# Side-chain replacements in a minibinder against a DUF4263 domain-containing protein

The target is a DUF4263 domain-containing protein from Streptomycetaceae.

Target sequence: MLIQQIGGSCRWIRPQVRLGDAYIPGFLVVRLDSLQLNWTLVELESSRAPLFMASEENANRPAEKLREGLDQITEWRRWIRANTDYAQRPRGASKGGLGLIEIGEWSNGLVLIGRRSDMSAAQRRTRDQLGFERSTEIHTYDWLADEGRRVRAKVEEIGDGTCEECSMFL

Starting binder: RRRRRRIRIDVAGISIVYNGDDDFDIDVDEDIEDLKAAWKAAASSILFELSRDGIDPDAVVDLIDRLEDAIEAR

A model of the two together, with the target as the first chain:
Amino acid sequence: MLIQQIGGSCRWIRPQVRLGDAYIPGFLVVRLDSLQLNWTLVELESSRAPLFMASEENANRPAEKLREGLDQITEWRRWIRANTDYAQRPRGASKGGLGLIEIGEWSNGLVLIGRRSDMSAAQRRTRDQLGFERSTEIHTYDWLADEGRRVRAKVEEIGDGTCEECSMFL
Amino acid sequence: RRRRRRIRIDVAGISIVYNGDDDFDIDVDEDIEDLKAAWKAAASSILFELSRDGIDPDAVVDLIDRLEDAIEAR
């Protein structure tokens, strides 16, 4: 699966998980490493949206949709911080829960925005600095397609399937 | 036209039908109140449902562009 190809070898996707009344993430993706779960909060912005302002004077400033995407990840992290017990509690628990085991405000972020991005060196530095400050990767949908092909080719070469531990998060 | 696998996504007033071989039909209800939220719900469903079936990643991403265009045309 294309979106499941984000990150390492064992991954699960929780699409459109409701965080409180107002927040529906595009995806929550989890990767199991040897000892713990690593969550990524994925925000989807318009595939037509620019990453940077159009004017030459502001060409190194993030455009509206990029700012909105980064802020959305921050709002999700804030909600998770305030609601950690509910978020991590198993689904079907008597008090309710989302079953997002080991999710936390430290979870990685990803904003998918726009298509094919020719960027100046200054723009690349700004994107990387914004990403670092927000613990959030910023990529176009072309990057997602490239990652999907790369991981798909690797799986076919190895013949790897789903492991038993991966299946328990379905 | 011959369908190999039919996948239907209905969300937030948007209908997407995959007929196989990168053949998609998109219908956008004219009565949608919040087009931004509808786009996000539909794009999320596209990435989840169509990514599962081993469809060409480029075709899935191109469908997201087509969804944007379909909403803009309404």
């Amino acid at each position: 699966m294309l979106i499941q190809q984000i990150g390492g070898s064992c991954r699960w996707i929780r699409p459109q998980v409701r965080l409180g009344d107002a927040y529906i993430p595009g995806f929550l993706v989890v990767r199991l490493d040897s000892l713990q779960l690593n969550w990524t909060l994925v925000e989807l912005e318009s595939s037509r949206a620019p990453l940077f302002m159009a004017s030459e004077e502001n060409a190194n400033r993030p455009a509206e949709k990029l700012r909105e995407g980064l802020d959305q990840i921050t709002e999700w992290r804030r909600w998770i911080r305030a609601n950690t017990d509910y978020a991590q509690r198993p689904r079907g628990a008597s008090k309710g829960g989302l079953g997002l085991i080991e999710i936390g405000e430290w979870s990685n972020g990803l904003v998918l925005i726009g298509r094919r991005s020719d960027m100046s060196a200054a723009q690349r530095r700004t994107r990387d600095q914004l990403g670092f400050e927000r613990s959030t990767e910023i990529h176009t949908y072309d990057w997602l397609a490239d990652e999907g092909r790369r991981v798909r080719a690797k799986v076919e070469e190895i013949g790897d399937g789903t492991c038993e531990e991966c299946s328990m998060f379905l | 036209r011959r369908r190999r696998r039919r996948i239907r996504i209905d969300v937030a007033g948007i209908s997407i039908v995959y007929n196989g071989d990168d053949d998609f039909d998109i219908d956008v209800d004219e009565d949608i109140e919040d087009l931004k939220a509808a786009w996000k719900a539909a794009a999320s469903s596209i990435l989840f449902e169509l990514s599962r079936d081993g469809i060409d990643p480029d075709a899935v991403v191109d469908l997201i562009d087509r969804l944007e265009d379909a909403i803009e045309a309404r």

All structures described here, and every gain, loss or lack of change in binding, are computational estimates rather than measurements.

## D25S/S44A/I71V

The D25S/S44A/I71V variant was predicted to bind more strongly than the starting design. Binder positions 25 and 71 had no lasting contact with the target before or after. Ser44, in the binder's first helix, had rested against target Gln16 and Gly26 and hydrogen-bonded to the Gly26 backbone, whereas Ala44 met target Phe27. A methyl group suits an aromatic neighbor, and alanine favors helices, so this replacement was the likeliest contributor, though it was not tested alone. All three were carried forward as the running best.

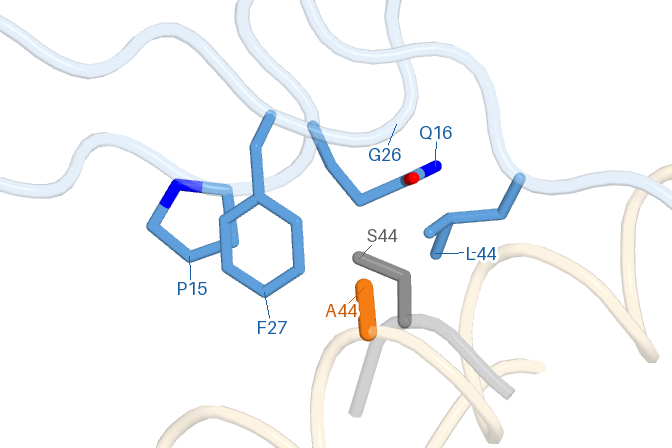
S44A, with the old side chain in gray, the new one in orange, and target residues including Gln16, Gly26 and Phe27 in blue. Here and below, any dashes link polar atoms that lie close in one sampled model; the text follows the consensus of the predictions, so the two can differ.

## L47Y/D58F/D69Q

For L47Y/D58F/D69Q, the prediction was that binding worsened. Binder Leu47 had filled a hydrophobic patch formed by target Phe27, Leu44 and Leu144; tyrosine reached Ile13 but left Leu44. In the binder's second helix, Phe58 and Gln69 still touched target Arg149 and Arg48, respectively, but without the aspartates' salt bridges. Poorer fit and lost charge pairing may both have outweighed the new salt bridges that formed elsewhere.

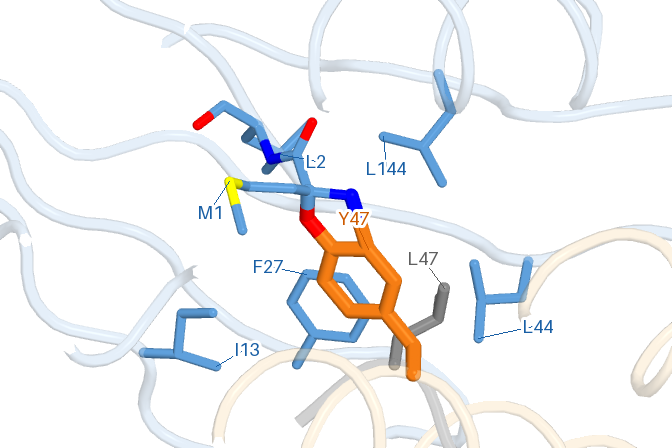
L47Y among target Ile13, Phe27, Leu44 and Leu144.

## K36I/A44V/L47M

Applied to the running best, K36I/A44V/L47M was predicted to be highly detrimental to binding. Binder Ile36 gave up lysine's salt bridge to target Glu68. Met47 kept leucine's partners and added target Tyr141, while Val44 touched target Gly26 as well as Phe27. Nearby, binder Phe48 lost target Pro15, suggesting that the branched valine crowded a spot where the helix lay close to the target.

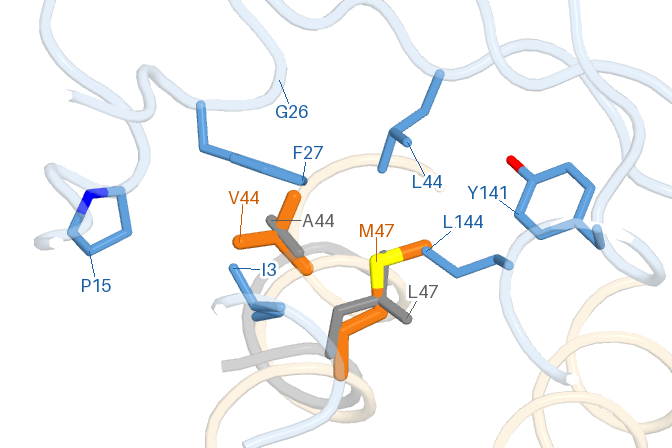
L47M and A44V with target Gly26, Phe27, Leu44, Tyr141 and Leu144.

## I55F/D65A

The computed change in binding for I55F/D65A was a decrease. Phe55, in a binder loop, hydrogen-bonded through its backbone to target Arg152, which isoleucine had only grazed. Binder Asp65 had hydrogen-bonded to target Ser47, lain against Arg48 and formed a salt bridge with Arg115. Alanine kept almost none of this, and removing a carboxylate from between two arginines was the probable cost.

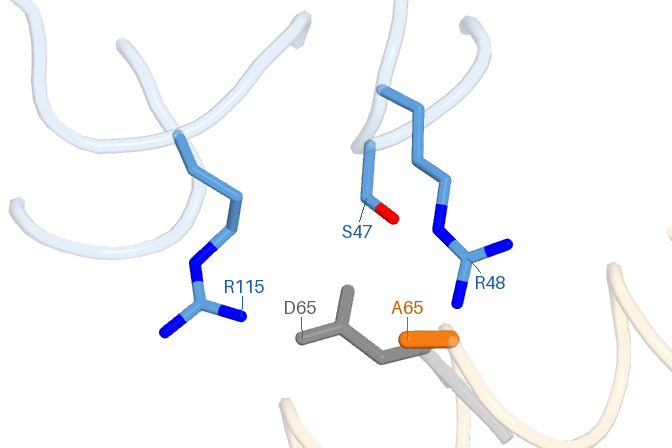
D65A beside target Ser47, Arg48 and Arg115.

## A41D/S51H/V61N

Under A41D/S51H/V61N, the modelled interface became much weaker. Binder Asp41 gained contact with target Pro25, and His51 added target Leu170 to serine's contact with Met1. Binder Val61 had sat against target Arg115 and Tyr141; asparagine hydrogen-bonded to the Tyr141 backbone but left Arg115. Binder Phe48 also lost target Phe27, and binder Asp62 lost its Arg115 salt bridge. The new polar groups apparently made a poor trade for the original packing.

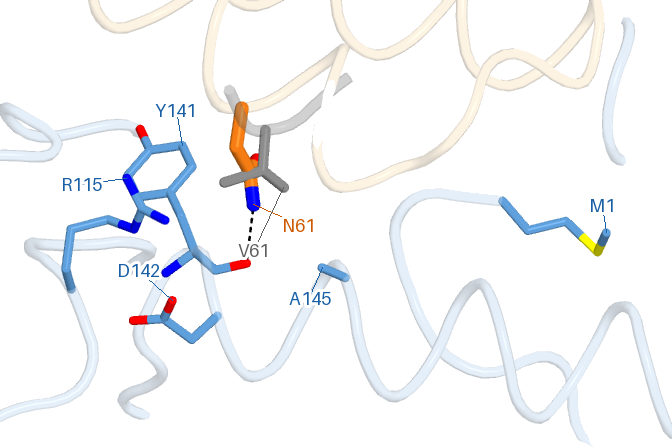
V61N near target Arg115, Tyr141 and Ala145.

## V61I/I64V

The V61I/I64V variant was predicted to bind about as well as the running best, which stayed in place. Binder Ile61 retained target Arg115 and Tyr141 and reached Ala145, while Val64 drew back from Tyr141. Both replacements preserved branched, nonpolar chemistry, and a carbon added at one position may have offset a carbon removed at the other.

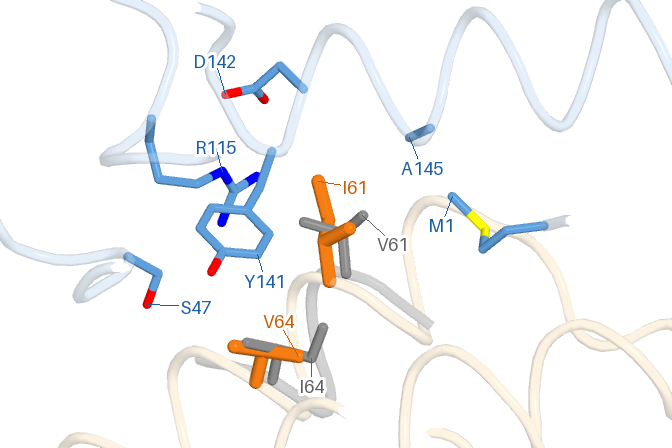
V61I and I64V around target Arg115, Tyr141 and Ala145.

## F48Y/D62E

With F48Y/D62E, predicted binding held steady, and neither replacement was kept. Binder Tyr48 covered target Ile13, Pro15 and Phe27 just as phenylalanine had, consistent with the ring doing the work. Binder Glu62 preserved aspartate's charge but lost its salt bridge to target Arg115, a reminder that ion pairs depend on geometry too.

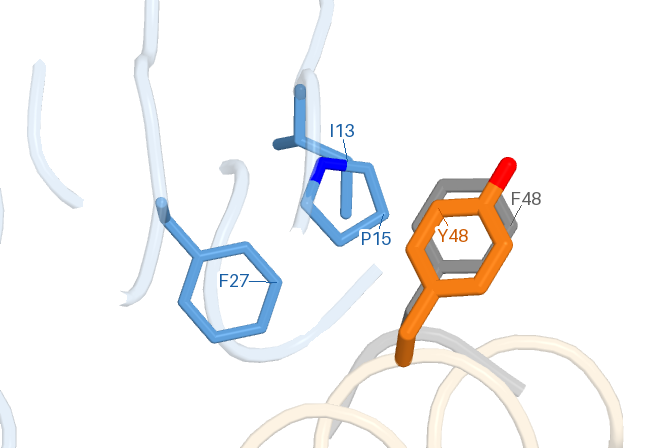
F48Y against target Ile13, Pro15 and Phe27.

## I64V/R66M/D69H

The combination I64V/R66M/D69H was predicted to be neutral for binding and was set aside. Binder Val64 again only brushed target Tyr141. Met66 removed a positive charge from near target Arg48, while His69 gave up the salt bridge to that same arginine. Relieving a repulsion and losing an attraction may have roughly cancelled.

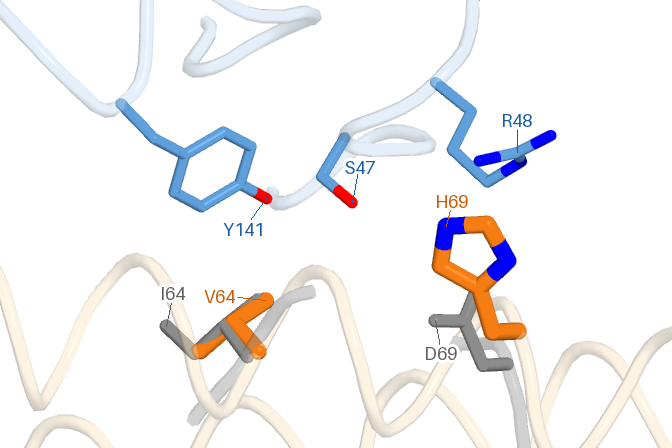
I64V and D69H near target Ser47, Arg48 and Tyr141.

## W39I/S51T/D65Y

For W39I/S51T/D65Y, the estimated change in binding was a large decrease. Binder Trp39 had spread across target Leu44, Glu45 and Ser46, whereas the smaller isoleucine had no lasting contact. Tyr65 stayed beside target Ser47, Arg48 and Arg115 but lacked aspartate's hydrogen bond and salt bridge. Thr51 added target Leu2, which seemed little compensation for losing both a broad ring and a well-placed charge.

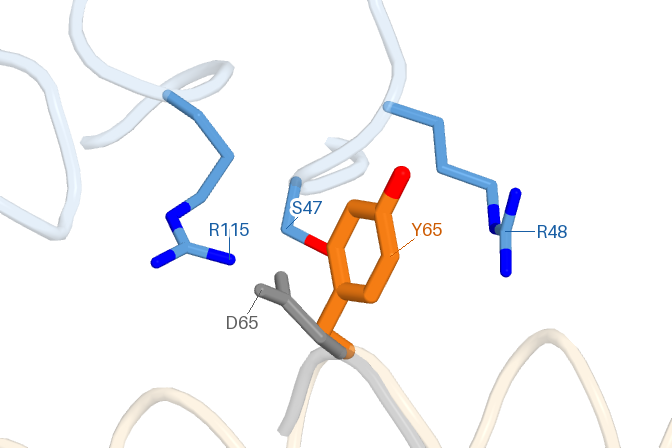
D65Y among target Ser47, Arg48 and Arg115.

## R52I/D69S

Under R52I/D69S, the interface was predicted to become neither stronger nor weaker, so the running best stood. Binder position 52 stayed clear of the target with either side chain. Ser69 exchanged the salt bridge to target Arg48 for a hydrogen bond, and binder Glu72 took up a salt bridge with that arginine. A neighboring acid could apparently stand in for Asp69.

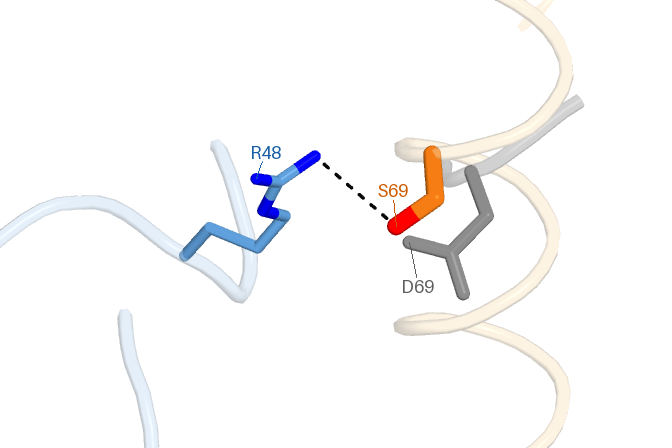
D69S beside target Arg48.

## K40R/E68M

The K40R/E68M variant was no different from the running best in predicted binding and was not adopted. Binder Arg40 kept lysine's salt bridge to target Glu43, added one to Glu45 and hydrogen-bonded to the Leu44 backbone. Binder Met68 lay against target Ser46 and Arg48 but lost glutamate's hydrogen bond to Ser46. Either positive side chain seemed to suit this acidic strand, although the extra contacts brought no net gain.

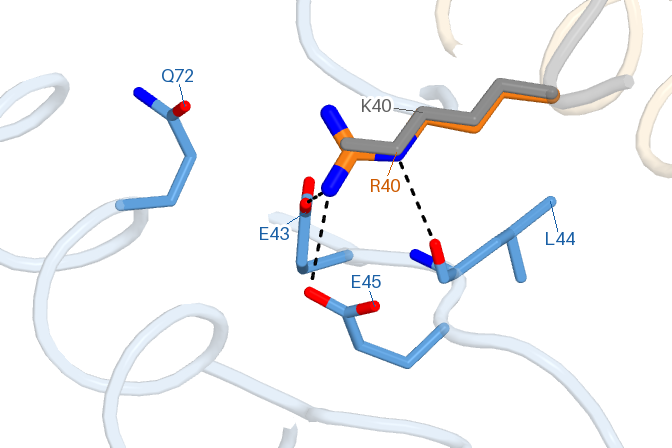
K40R alongside target Glu43, Leu44 and Glu45.

## W39F/I64L

In the case of W39F/I64L, computed binding worsened sharply. Binder Phe39 lost target Leu44 and only skimmed Glu45 and Ser46. Leu64 still met target Tyr141, but binder Val61 and Asp62 both lost hold of target Arg115. The smaller ring, leucine's different branching or the two together may have unsettled the helices; this variant could not distinguish among them.

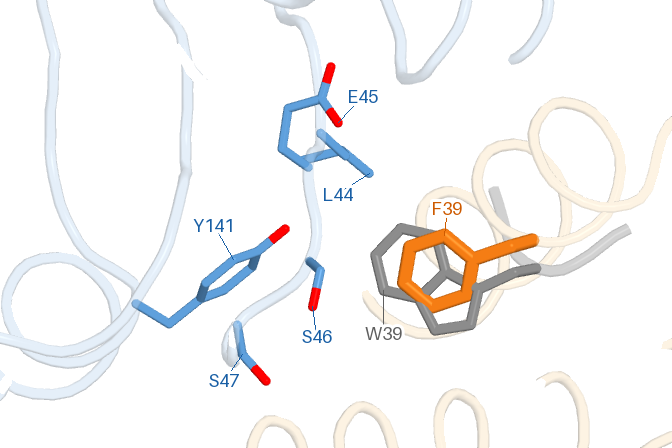
W39F near target Leu44, Glu45 and Ser46.

## A44V/P57R

Introducing A44V/P57R was predicted to be very harmful to binding. Binder Pro57 had nestled against Ala145, Gly148 and Arg149 on a target helix. The long arginine left Arg149 and reached target Met168 and the Phe169 backbone, while Val44 pressed against target Pro15, Gly26 and Phe27. The binder shifted, its Phe48 losing Pro15 and Phe27. Extra bulk at two close-fitting positions probably displaced it.

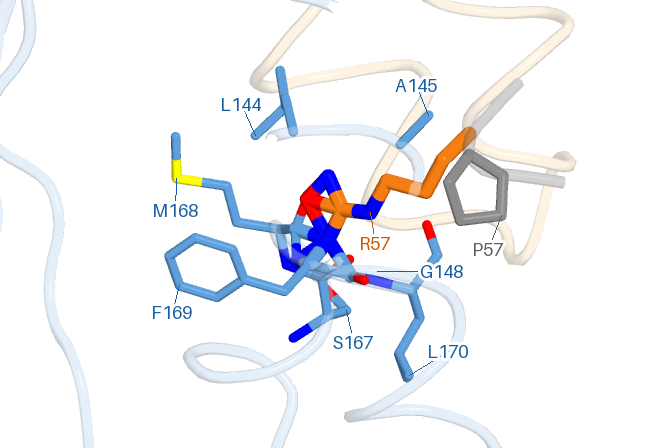
P57R with target Ala145, Gly148, Met168 and Phe169.

## F48Y/E68S

The calculated change in binding for F48Y/E68S was an increase. Binder Tyr48 again kept phenylalanine's partners. Binder Ser68 hydrogen-bonded to target Ser47 where glutamate had bonded to Ser46, and binder Asp65 gained a salt bridge to target Arg48. The shorter serine may have let this loop pair better with Asp65. Because F48Y had earlier appeared in a neutral variant, E68S was the more tempting explanation, but neither was isolated. Both joined the running best.

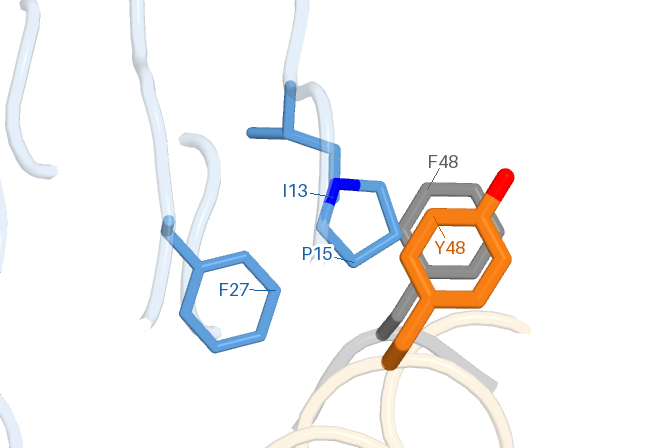
F48Y over target Ile13, Pro15 and Phe27.

## K40L/V61F/D69W

Under K40L/V61F/D69W, the interface was expected to weaken greatly. Binder Leu40 touched target Leu44 but forfeited lysine's salt bridge to Glu43 and hydrogen bond to the Ile24 backbone. Trp69 lay against target Arg48 without a salt bridge. Phe61 kept valine's partners, yet binder Pro57 lost target Leu2 and Arg149, hinting that the ring was too large. Lost charges and added bulk could both have contributed.

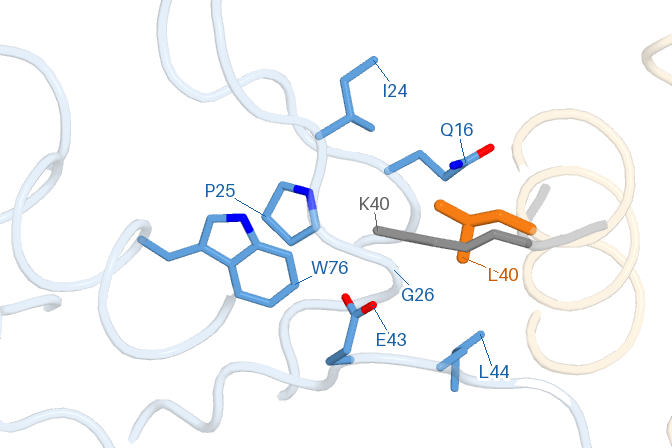
K40L near target Ile24, Glu43 and Leu44.

## D65M/S68D

The D65M/S68D variant was predicted to be a far weaker binder than the running best. Binder Met65 merely rested against target Arg115, abandoning the salt bridges to Arg48 and Arg115 and the hydrogen bond to Ser47. Binder Asp68 hydrogen-bonded to Ser47 but restored neither salt bridge. Together with the alanine and tyrosine variants, this suggested that the carboxylate mattered specifically at position 65.

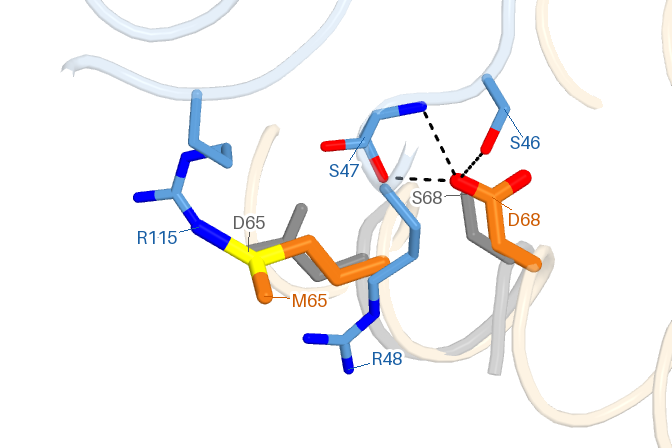
D65M and S68D with target Ser47, Arg48 and Arg115.

## K36E/D58E

As for K36E/D58E, modelled binding stayed about level, leaving the running best unchanged. Binder Lys36 had paired with target Glu68 while lying near Lys65; glutamate instead paired with Lys65 and lay near Glu45 and Glu68. This mixed patch seemingly offered attraction and repulsion to either charge. Binder Glu58 kept the salt bridge to target Arg149 and added one to Arg115, without overall benefit.

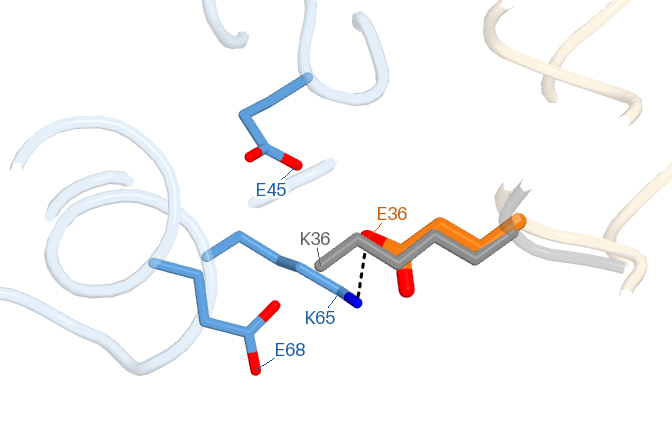
K36E among target Glu45, Lys65 and Glu68.

## I26V/W39F/R66T

Applied to the running best, I26V/W39F/R66T was predicted to be neutral and was not retained. Binder position 26 stayed out of contact, and Thr66 removed the like charge near target Arg48. Binder Phe39 lost target Leu44 but this time lay against Glu45 and Ser46, while binder Ala43 picked up Leu44. Phenylalanine was thus tolerable here, so the earlier W39F/I64L loss may have reflected Leu64 or the different background.

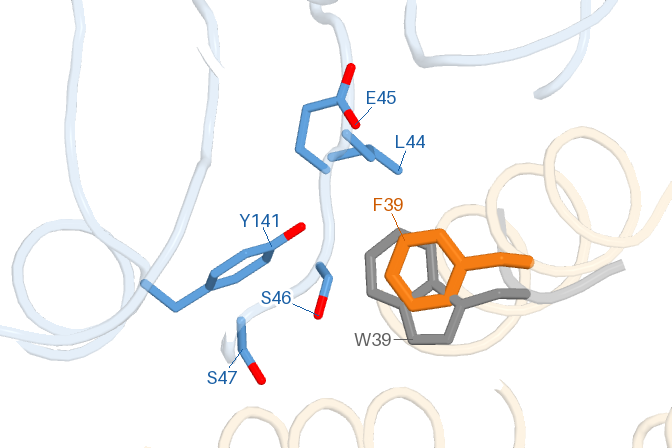
W39F beside target Leu44, Glu45 and Ser46.

## The resulting design and what the predictions favor

The overall best design carried D25S/S44A/F48Y/E68S/I71V. It was predicted to bind more strongly than the start, with a confidently modelled interface.

Final binder: RRRRRRIRIDVAGISIVYNGDDDFSIDVDEDIEDLKAAWKAAAASILYELSRDGIDPDAVVDLIDRLSDAVEAR

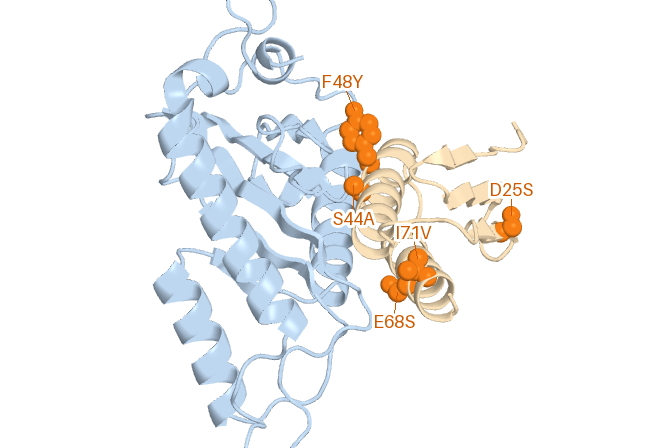
The final complex, with the target in pale blue, the binder in pale orange and the side chains that differ from the start as orange spheres.

Along the binder's first helix, the predictions favored close nonpolar packing around target Phe27: a small alanine at 44, leucine at 47 and an aromatic ring at 48. They also favored a ring at binder position 39, with tryptophan the safer choice, a positive side chain at 40 facing target Glu43, and retaining serine at 51.

Along the second helix, they favored compact Pro57 and valine or isoleucine at 61 and 64, near target Tyr141. Aspartate at binder position 65, between target Arg48 and Arg115, was the best-supported charge, accompanied by serine at 68 and an acid at 58. Binder positions 36, 62, 66 and 69 were more forgiving.

Since replacements always came in groups, these preferences remain inferences. The changes to avoid, judging by the predictions, were valine at 44, a long side chain at 57, asparagine or phenylalanine at 61, leucine at 64, and removing the charge at 40 or 65. Added contacts seldom appeared to help when they came at the expense of existing fit.